The starting design is a nanobody modelled against 6-O-methylguanine-DNA methyltransferase from Geotrichum candidum, with its three CDR loops spread over a group of helices and a neighboring loop. Every structure and outcome here is computed, and none rests on a binding measurement.

Target sequence: MVSDEAAQHYQLIYAAVRAVPAGRVTTYGRIAALTGRPRNARQVGYALKHLPRAEATTTTHFSTANVPWWRIIGSGGIVSMREAVADRDRQVEALQAEGVEVNGYKVDMRQYEWVLSQAQEEAVIDRLVSLE

Starting nanobody: QVKLQESGGGLVQPGGSLRLSCASSVPLSSLIGMGWYRQAPGKQRELVAGIFIFGDIDYADSVKGRFTISRDDAKNTVFLQMNSLTTEDTAVYYCNAFKVTYGRFRDYWGQGTQVTVSS

A model of the two together, with the target as the first chain:
């Protein structure tokens, strides 16, 4: 279903998402950029949709239990519907548990966006790309 | 491909401490993560602690506050400091490393080291 190349890149996406601190958010496009593929924001969404459930297997090291998927939101701070309604409300709850205010499925990005310096961003990109 | 060698297991009294080491045949920077699993008799292998590429760490709830995972990149070694041990911690502890190559998730395991907590 998913090519070997896509599945490998999913692991880099999950690793990048883990870098987002608790209480902060970022966008699908920012994660795409951090993995060295800045035009692939849609692929980030697809990778998160395919994140294994925590109880699915002991052989997968990334899952919904240890990848903070809820910290990734749409541009403009939009907590958008993934393909299941329950995921949207779960995402809001998870953000609120970390102290992120969510009003009408929107997050104030000026207050909550994870901000990296250019040097920090380059370091993350270099680290992740070195794994390919 | 990746060879892992554990050391540091042994017999210890309740309340005691042990430090496990796991030496890797490859640089730790080439791995997505490393971790420690354990398996007690008659039980399934369970994650104890994991350390990932940005130094981000996961612990099982049962060991939080008592165990500390760390890594030394210069020595290609990951450590598990185990404090305040109880008989419930008795198990074979396995070092694990994982990487992704061409979309394949590959796990590597050490031979295991026995930890026995007994009076």

Numbering runs sequentially along each chain, without an antibody scheme. In CDR2, Ile53 and Phe54 lie against the target helix bearing Arg127 and Leu128, Phe52 touches target Arg18 and Phe62, and Asp56 and Asp58 form salt bridges with that same Arg18. CDR1 reaches target Arg127 and Phe62. CDR3 meets target Gln8 and Gln11 and gathers Phe98, Phe105 and Asp107 around target His61. Each mutant is built from and compared with the parent sequence, the best design so far.

What happens when the binder receives L28T and N96H?

Result: The mutant is about level with the parent sequence by the score and is not kept. His96 in CDR3 gains a hydrogen bond to target Thr60, while Thr28 in CDR1 loses leucine's faint contact with target Arg127. The effects may be small or may cancel.

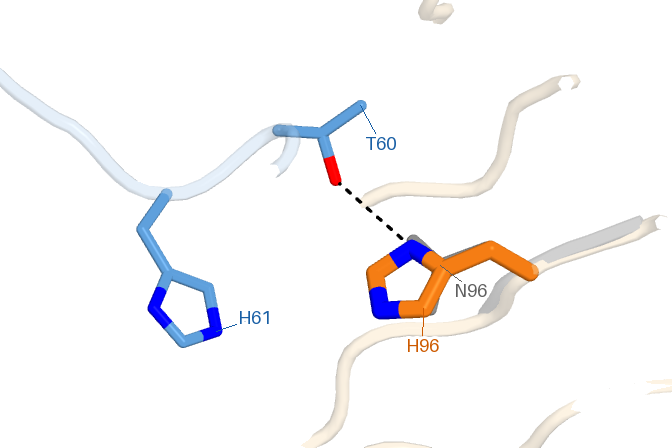
N96H near target Thr60 and His61, with the old side chain gray, the new one orange and target residues blue. The close-ups each come from a single predicted structure, whose polar contacts are dashed; the text follows the consensus of the predictions, so the two can differ.

How does the design fare with D56I and F98N?

Result: The calculation strongly disfavors this pair. Isoleucine cannot make the salt bridge that Asp56 forms with target Arg18, and asparagine replaces the CDR3 ring resting on target His61. The mutant has no reliable binding model, so either loss could be responsible.

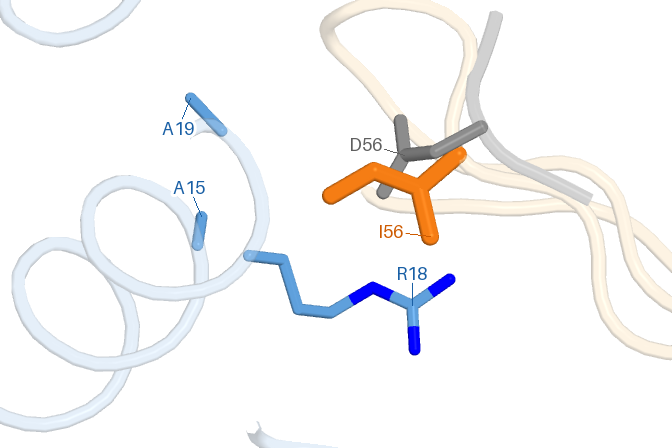
D56I laid onto the earlier pose, beside target Ala15, Arg18 and Ala19.

What do S29E and I53F do?

Result: They are predicted to weaken binding greatly, and the nanobody's placement becomes uncertain. Ser29 in CDR1 has a backbone hydrogen bond with target Arg127, which glutamate could in principle keep. Ile53 fits against target Arg127, Leu128 and Leu131, where a phenyl ring may be too bulky, though neither mutation is tested alone.

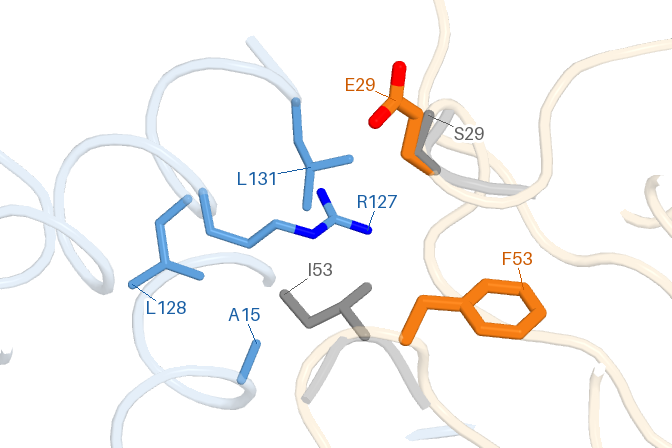
I53F and S29E on the earlier pose, with target Arg127, Leu128 and Leu131.

How does a mutant carrying F54Y and F105H compare?

Result: It is far inferior by the score, with no dependable pose. Phe54 sits among target Ala19, Val124, Arg127 and Leu128, a largely nonpolar patch where an added hydroxyl might lack a partner. Histidine also puts a smaller, more polar ring where Phe105 meets target His61.

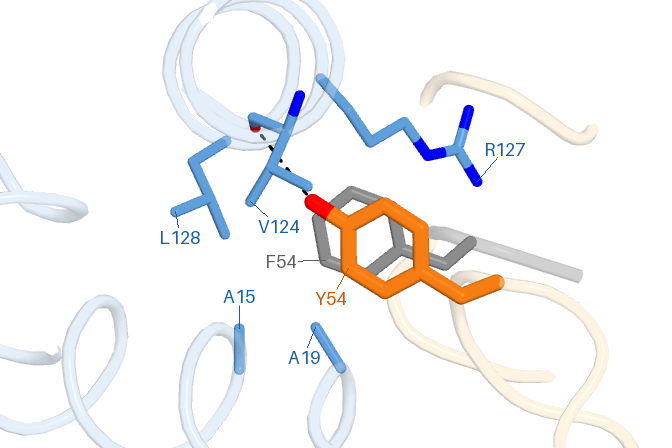
F54Y among target Ala19, Val124, Arg127 and Leu128.

What follows from D56Y and I57V in CDR2?

Result: Predicted binding is much weaker, and the complex cannot be modelled with confidence. Tyrosine removes the charge that pairs Asp56 with target Arg18, whereas Ile57 only grazes that arginine. Both mutants lacking Asp56 fare badly, suggesting that the salt bridge matters, although each carries a second mutation.

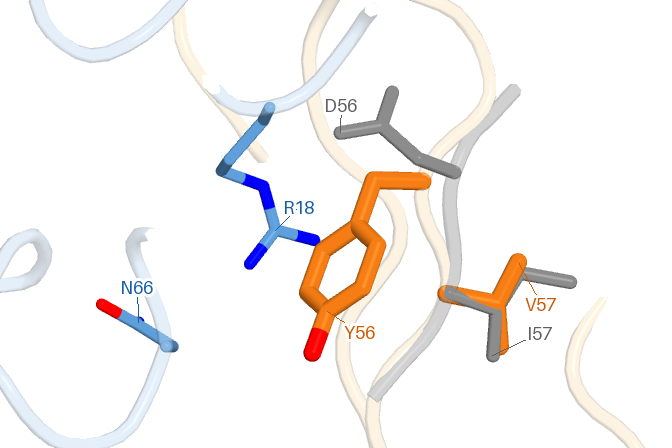
D56Y and I57V on the earlier pose, near target Arg18 and Asn66.

What is the effect of F52E with N96R?

Result: This mutant is heavily disfavored by the calculation, which finds no convincing placement for it. Glutamate might seem a partner for target Arg18, but it gives up the flat surface that Phe52 presents to Arg18 and Phe62. Arg96 adds bulk and charge where asparagine has no stable target contact.

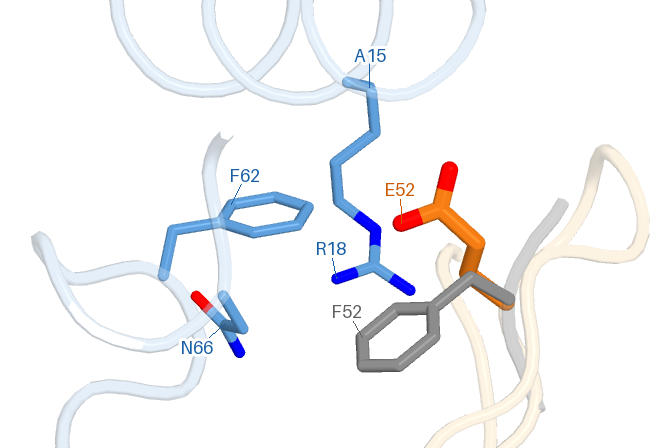
F52E on the earlier pose, facing target Arg18 and Phe62.

How do L31G and F105R change the prediction?

Result: Binding is predicted to weaken sharply, and no trustworthy pose emerges. Leu31 only brushes target Arg127 and Leu131, but glycine could loosen CDR1. In CDR3, a flexible, charged arginine may be a poor substitute for the ring lying against target His61.

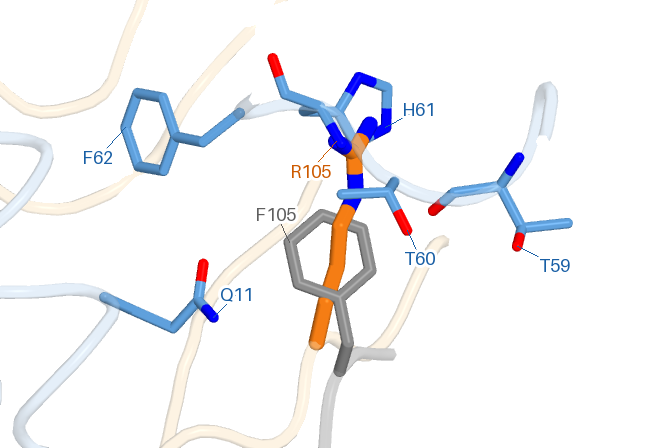
F105R on the earlier pose, near target Gln11, His61 and Phe62.

What if CDR3 takes F98M and D107E?

Result: By the score, the mutant is greatly inferior. Both original residues touch target His61, and Asp107 also hydrogen-bonds to it. Glutamate keeps the charge but reaches farther, which might spoil that geometry; without a reliable model of the mutant, this remains a guess.

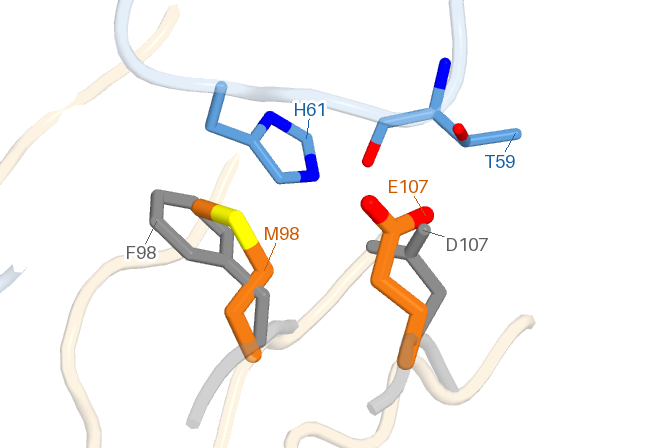
F98M and D107E on the earlier pose, beside target Thr59 and His61.

Where do S29R and F52M leave the design?

Result: The calculation disfavors the pair. The nanobody adopts a different pose, in which Arg29 retains the backbone hydrogen bond with target Arg127 and Met52 touches target Arg18 but no longer Phe62. A flexible chain may span those two residues less well than a ring.

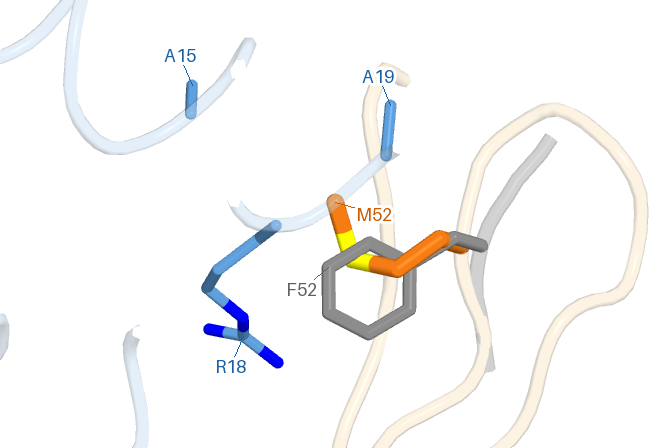
F52M near target Ala15, Arg18 and Ala19, with the old binder laid onto the new pose.

What comes of S30D with F98V?

Result: The pair is predicted to strengthen binding, and this mutant becomes the parent sequence. Val98 keeps the contact with target His61 and adds Thr60, while Asp30 in CDR1, like the serine, only skims target Leu131. Elsewhere, binder Ile32 now reaches target Gln11, and binder Phe52 reaches target Thr60. The smaller valine may let the target loop settle closer, but the credit cannot be divided between the mutations.

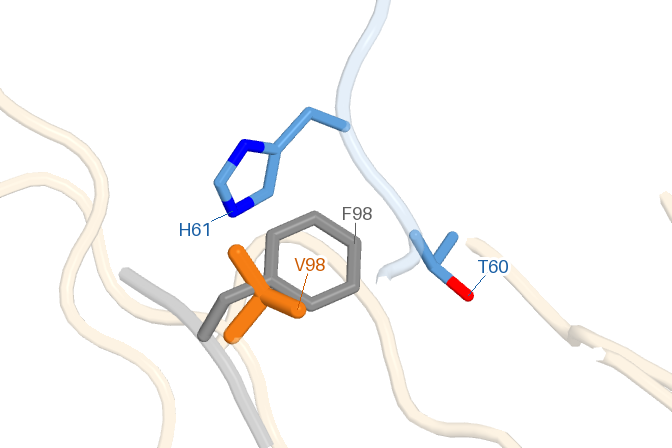
F98V beside target Thr60 and His61.

How does this parent sequence respond to L28D and G103Y?

Result: The mutant is strongly disfavored by the calculation. Asp28 loses a light touch on target Arg127, and Tyr103 loses the backbone hydrogen bond between Gly103 and target Gln8. The pose shifts, parting binder Ser29, Ile32 and Ile53 from target Arg127, Gln11 and Leu128, respectively. Glycine may permit a CDR3 turn that tyrosine cannot easily adopt.

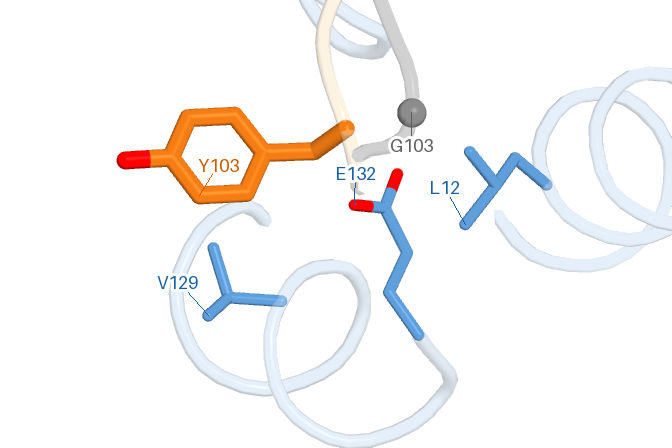
G103Y with target Leu12, Val129 and Glu132, the old binder laid onto the new pose.

What happens with L28R and F52W?

Result: A large weakening of binding is predicted, and the pose is uncertain. Phe52 now nestles against target Arg18, Thr60 and Phe62, a space that tryptophan may overfill. Arg28 could also bring a repelling charge near target Arg127.

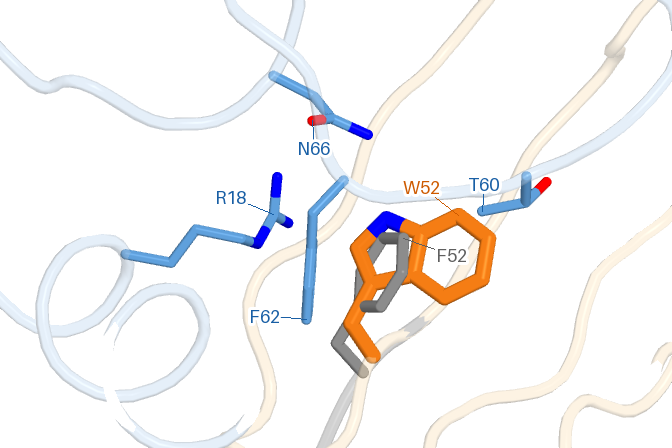
F52W on the earlier pose, among target Arg18, Thr60 and Phe62.

How do I32L and I53V fare?

Result: This mutant is superior by the score, and both mutations join the parent sequence. Leu32 in CDR1 keeps target Phe62 but releases Gln11; Val53 keeps target Arg127 but releases Leu128 and Leu131. Binder Val98 leaves target Thr60, and Gly103 loses its hydrogen bond with target Gln8. In exchange, framework Leu47 and CDR2 Asp58 gain contact with target Thr57. The binder may sit better against the target loop, but the contacts alone do not clearly explain the gain.

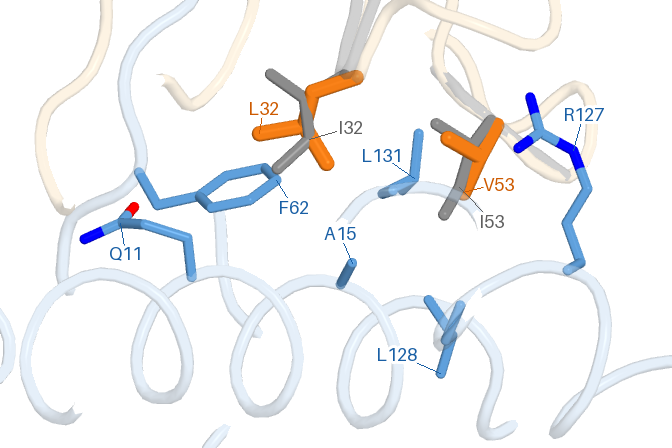
I53V and I32L with target Gln11, Phe62, Arg127, Leu128 and Leu131.

What does the calculation make of L28Y and F54I?

Result: It disfavors them by a wide margin and yields no dependable pose. Isoleucine is nonpolar, but its branched shape may not cover target Ala19, Val124, Arg127 and Leu128 as Phe54 does. Leu28 makes only marginal contact with target Arg127, though a tyrosine there could contribute too.

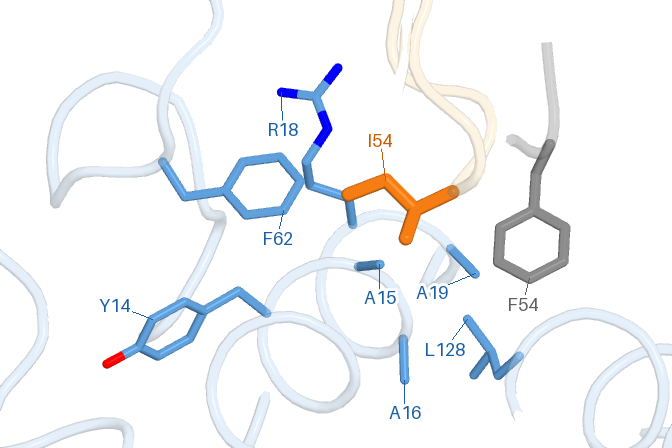
F54I on the earlier pose, near target Ala15, Arg18, Ala19 and Leu128.

What is predicted for S29I with F52Y?

Result: The mutant is far inferior by the score. Ile29 preserves the backbone hydrogen bond with target Arg127. Tyr52 still touches target Arg18 and Phe62 but loses Thr60, and binder Leu47 comes away from target Thr57, Thr58 and Thr59. The added hydroxyl may disturb the fit against this loop.

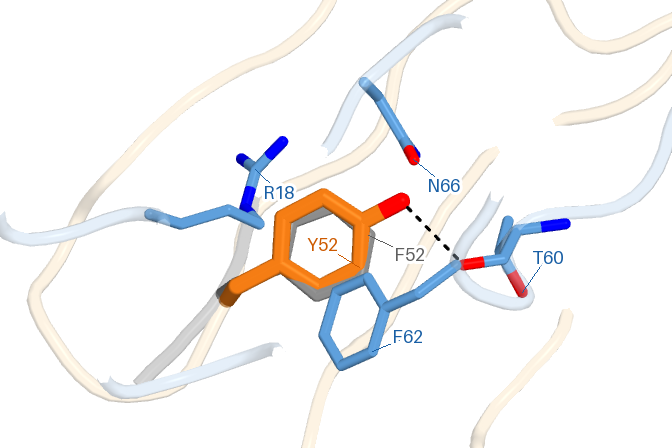
F52Y beside target Arg18, Thr60, Phe62 and Asn66.

And what if F52Y is paired with V100M?

Result: This pair is also predicted to weaken binding greatly. Tyr52 retains only target Arg18, and Met100 in CDR3 keeps target Gln8 but loses Gln11. In the framework, Tyr37 loses its hydrogen bond to target Thr60, and Leu47 leaves target Thr57 and Thr58. Both Tyr52 mutants lose loop contacts, which points to the tyrosine without proving it responsible.

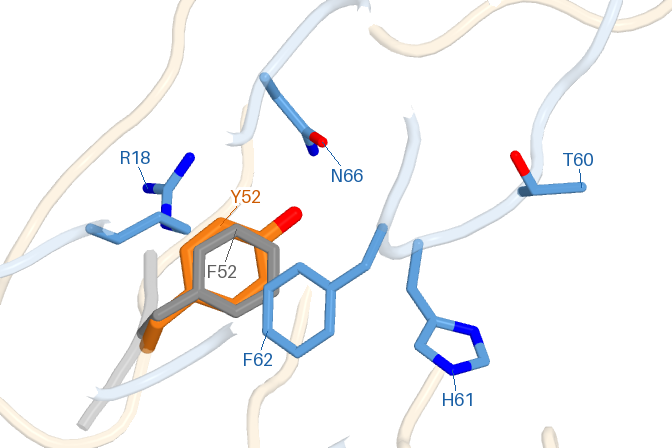
F52Y with target Arg18, Thr60, His61 and Phe62.

The best design overall carries S30D, I32L, I53V and F98V. The calculation strongly favors it over the start, and its interface is predicted with confidence.

Final nanobody: QVKLQESGGGLVQPGGSLRLSCASSVPLSDLLGMGWYRQAPGKQRELVAGIFVFGDIDYADSVKGRFTISRDDAKNTVFLQMNSLTTEDTAVYYCNAVKVTYGRFRDYWGQGTQVTVSS

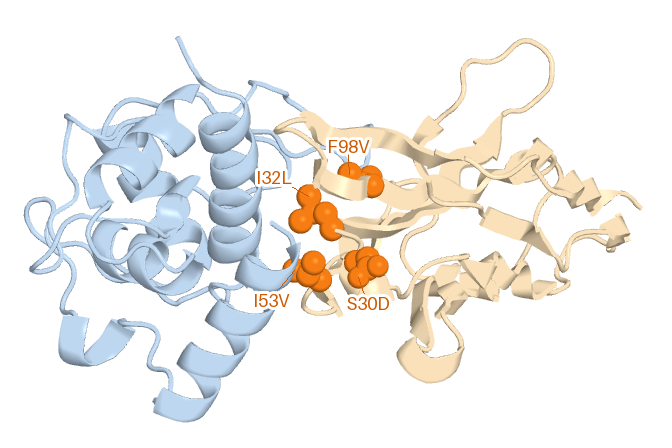
The final complex, with the target pale blue, the binder pale orange and side chains that differ from the start as orange spheres.

Against the target's helices, the predictions favor phenylalanine at binder position 54 for the patch around Ala19 and Leu128, and aspartates at 56 and 58 to pair with target Arg18. Binder Phe52 links that arginine to target Thr60 and Phe62, and every mutant replacing it is disfavored. Modest aliphatic side chains suit binder positions 32, 53, 98 and 100, while position 29 contributes a backbone hydrogen bond.

Along the target loop from Thr57 to Phe62, the favored binder offers nonpolar surface from Leu32, Leu47 and Phe105, with hydrogen bonds from Tyr37, Asn96 and Asp107, so the framework takes part alongside the CDRs. Because mutations come in pairs, lessons about single positions remain inferences. Within that limit, the predictions favor keeping the plain phenyl rings at 52, 54 and 105 and the aspartates at 56 and 107, avoiding large aromatics at 53 and 103, and avoiding changes that pull the framework off the threonine-rich loop.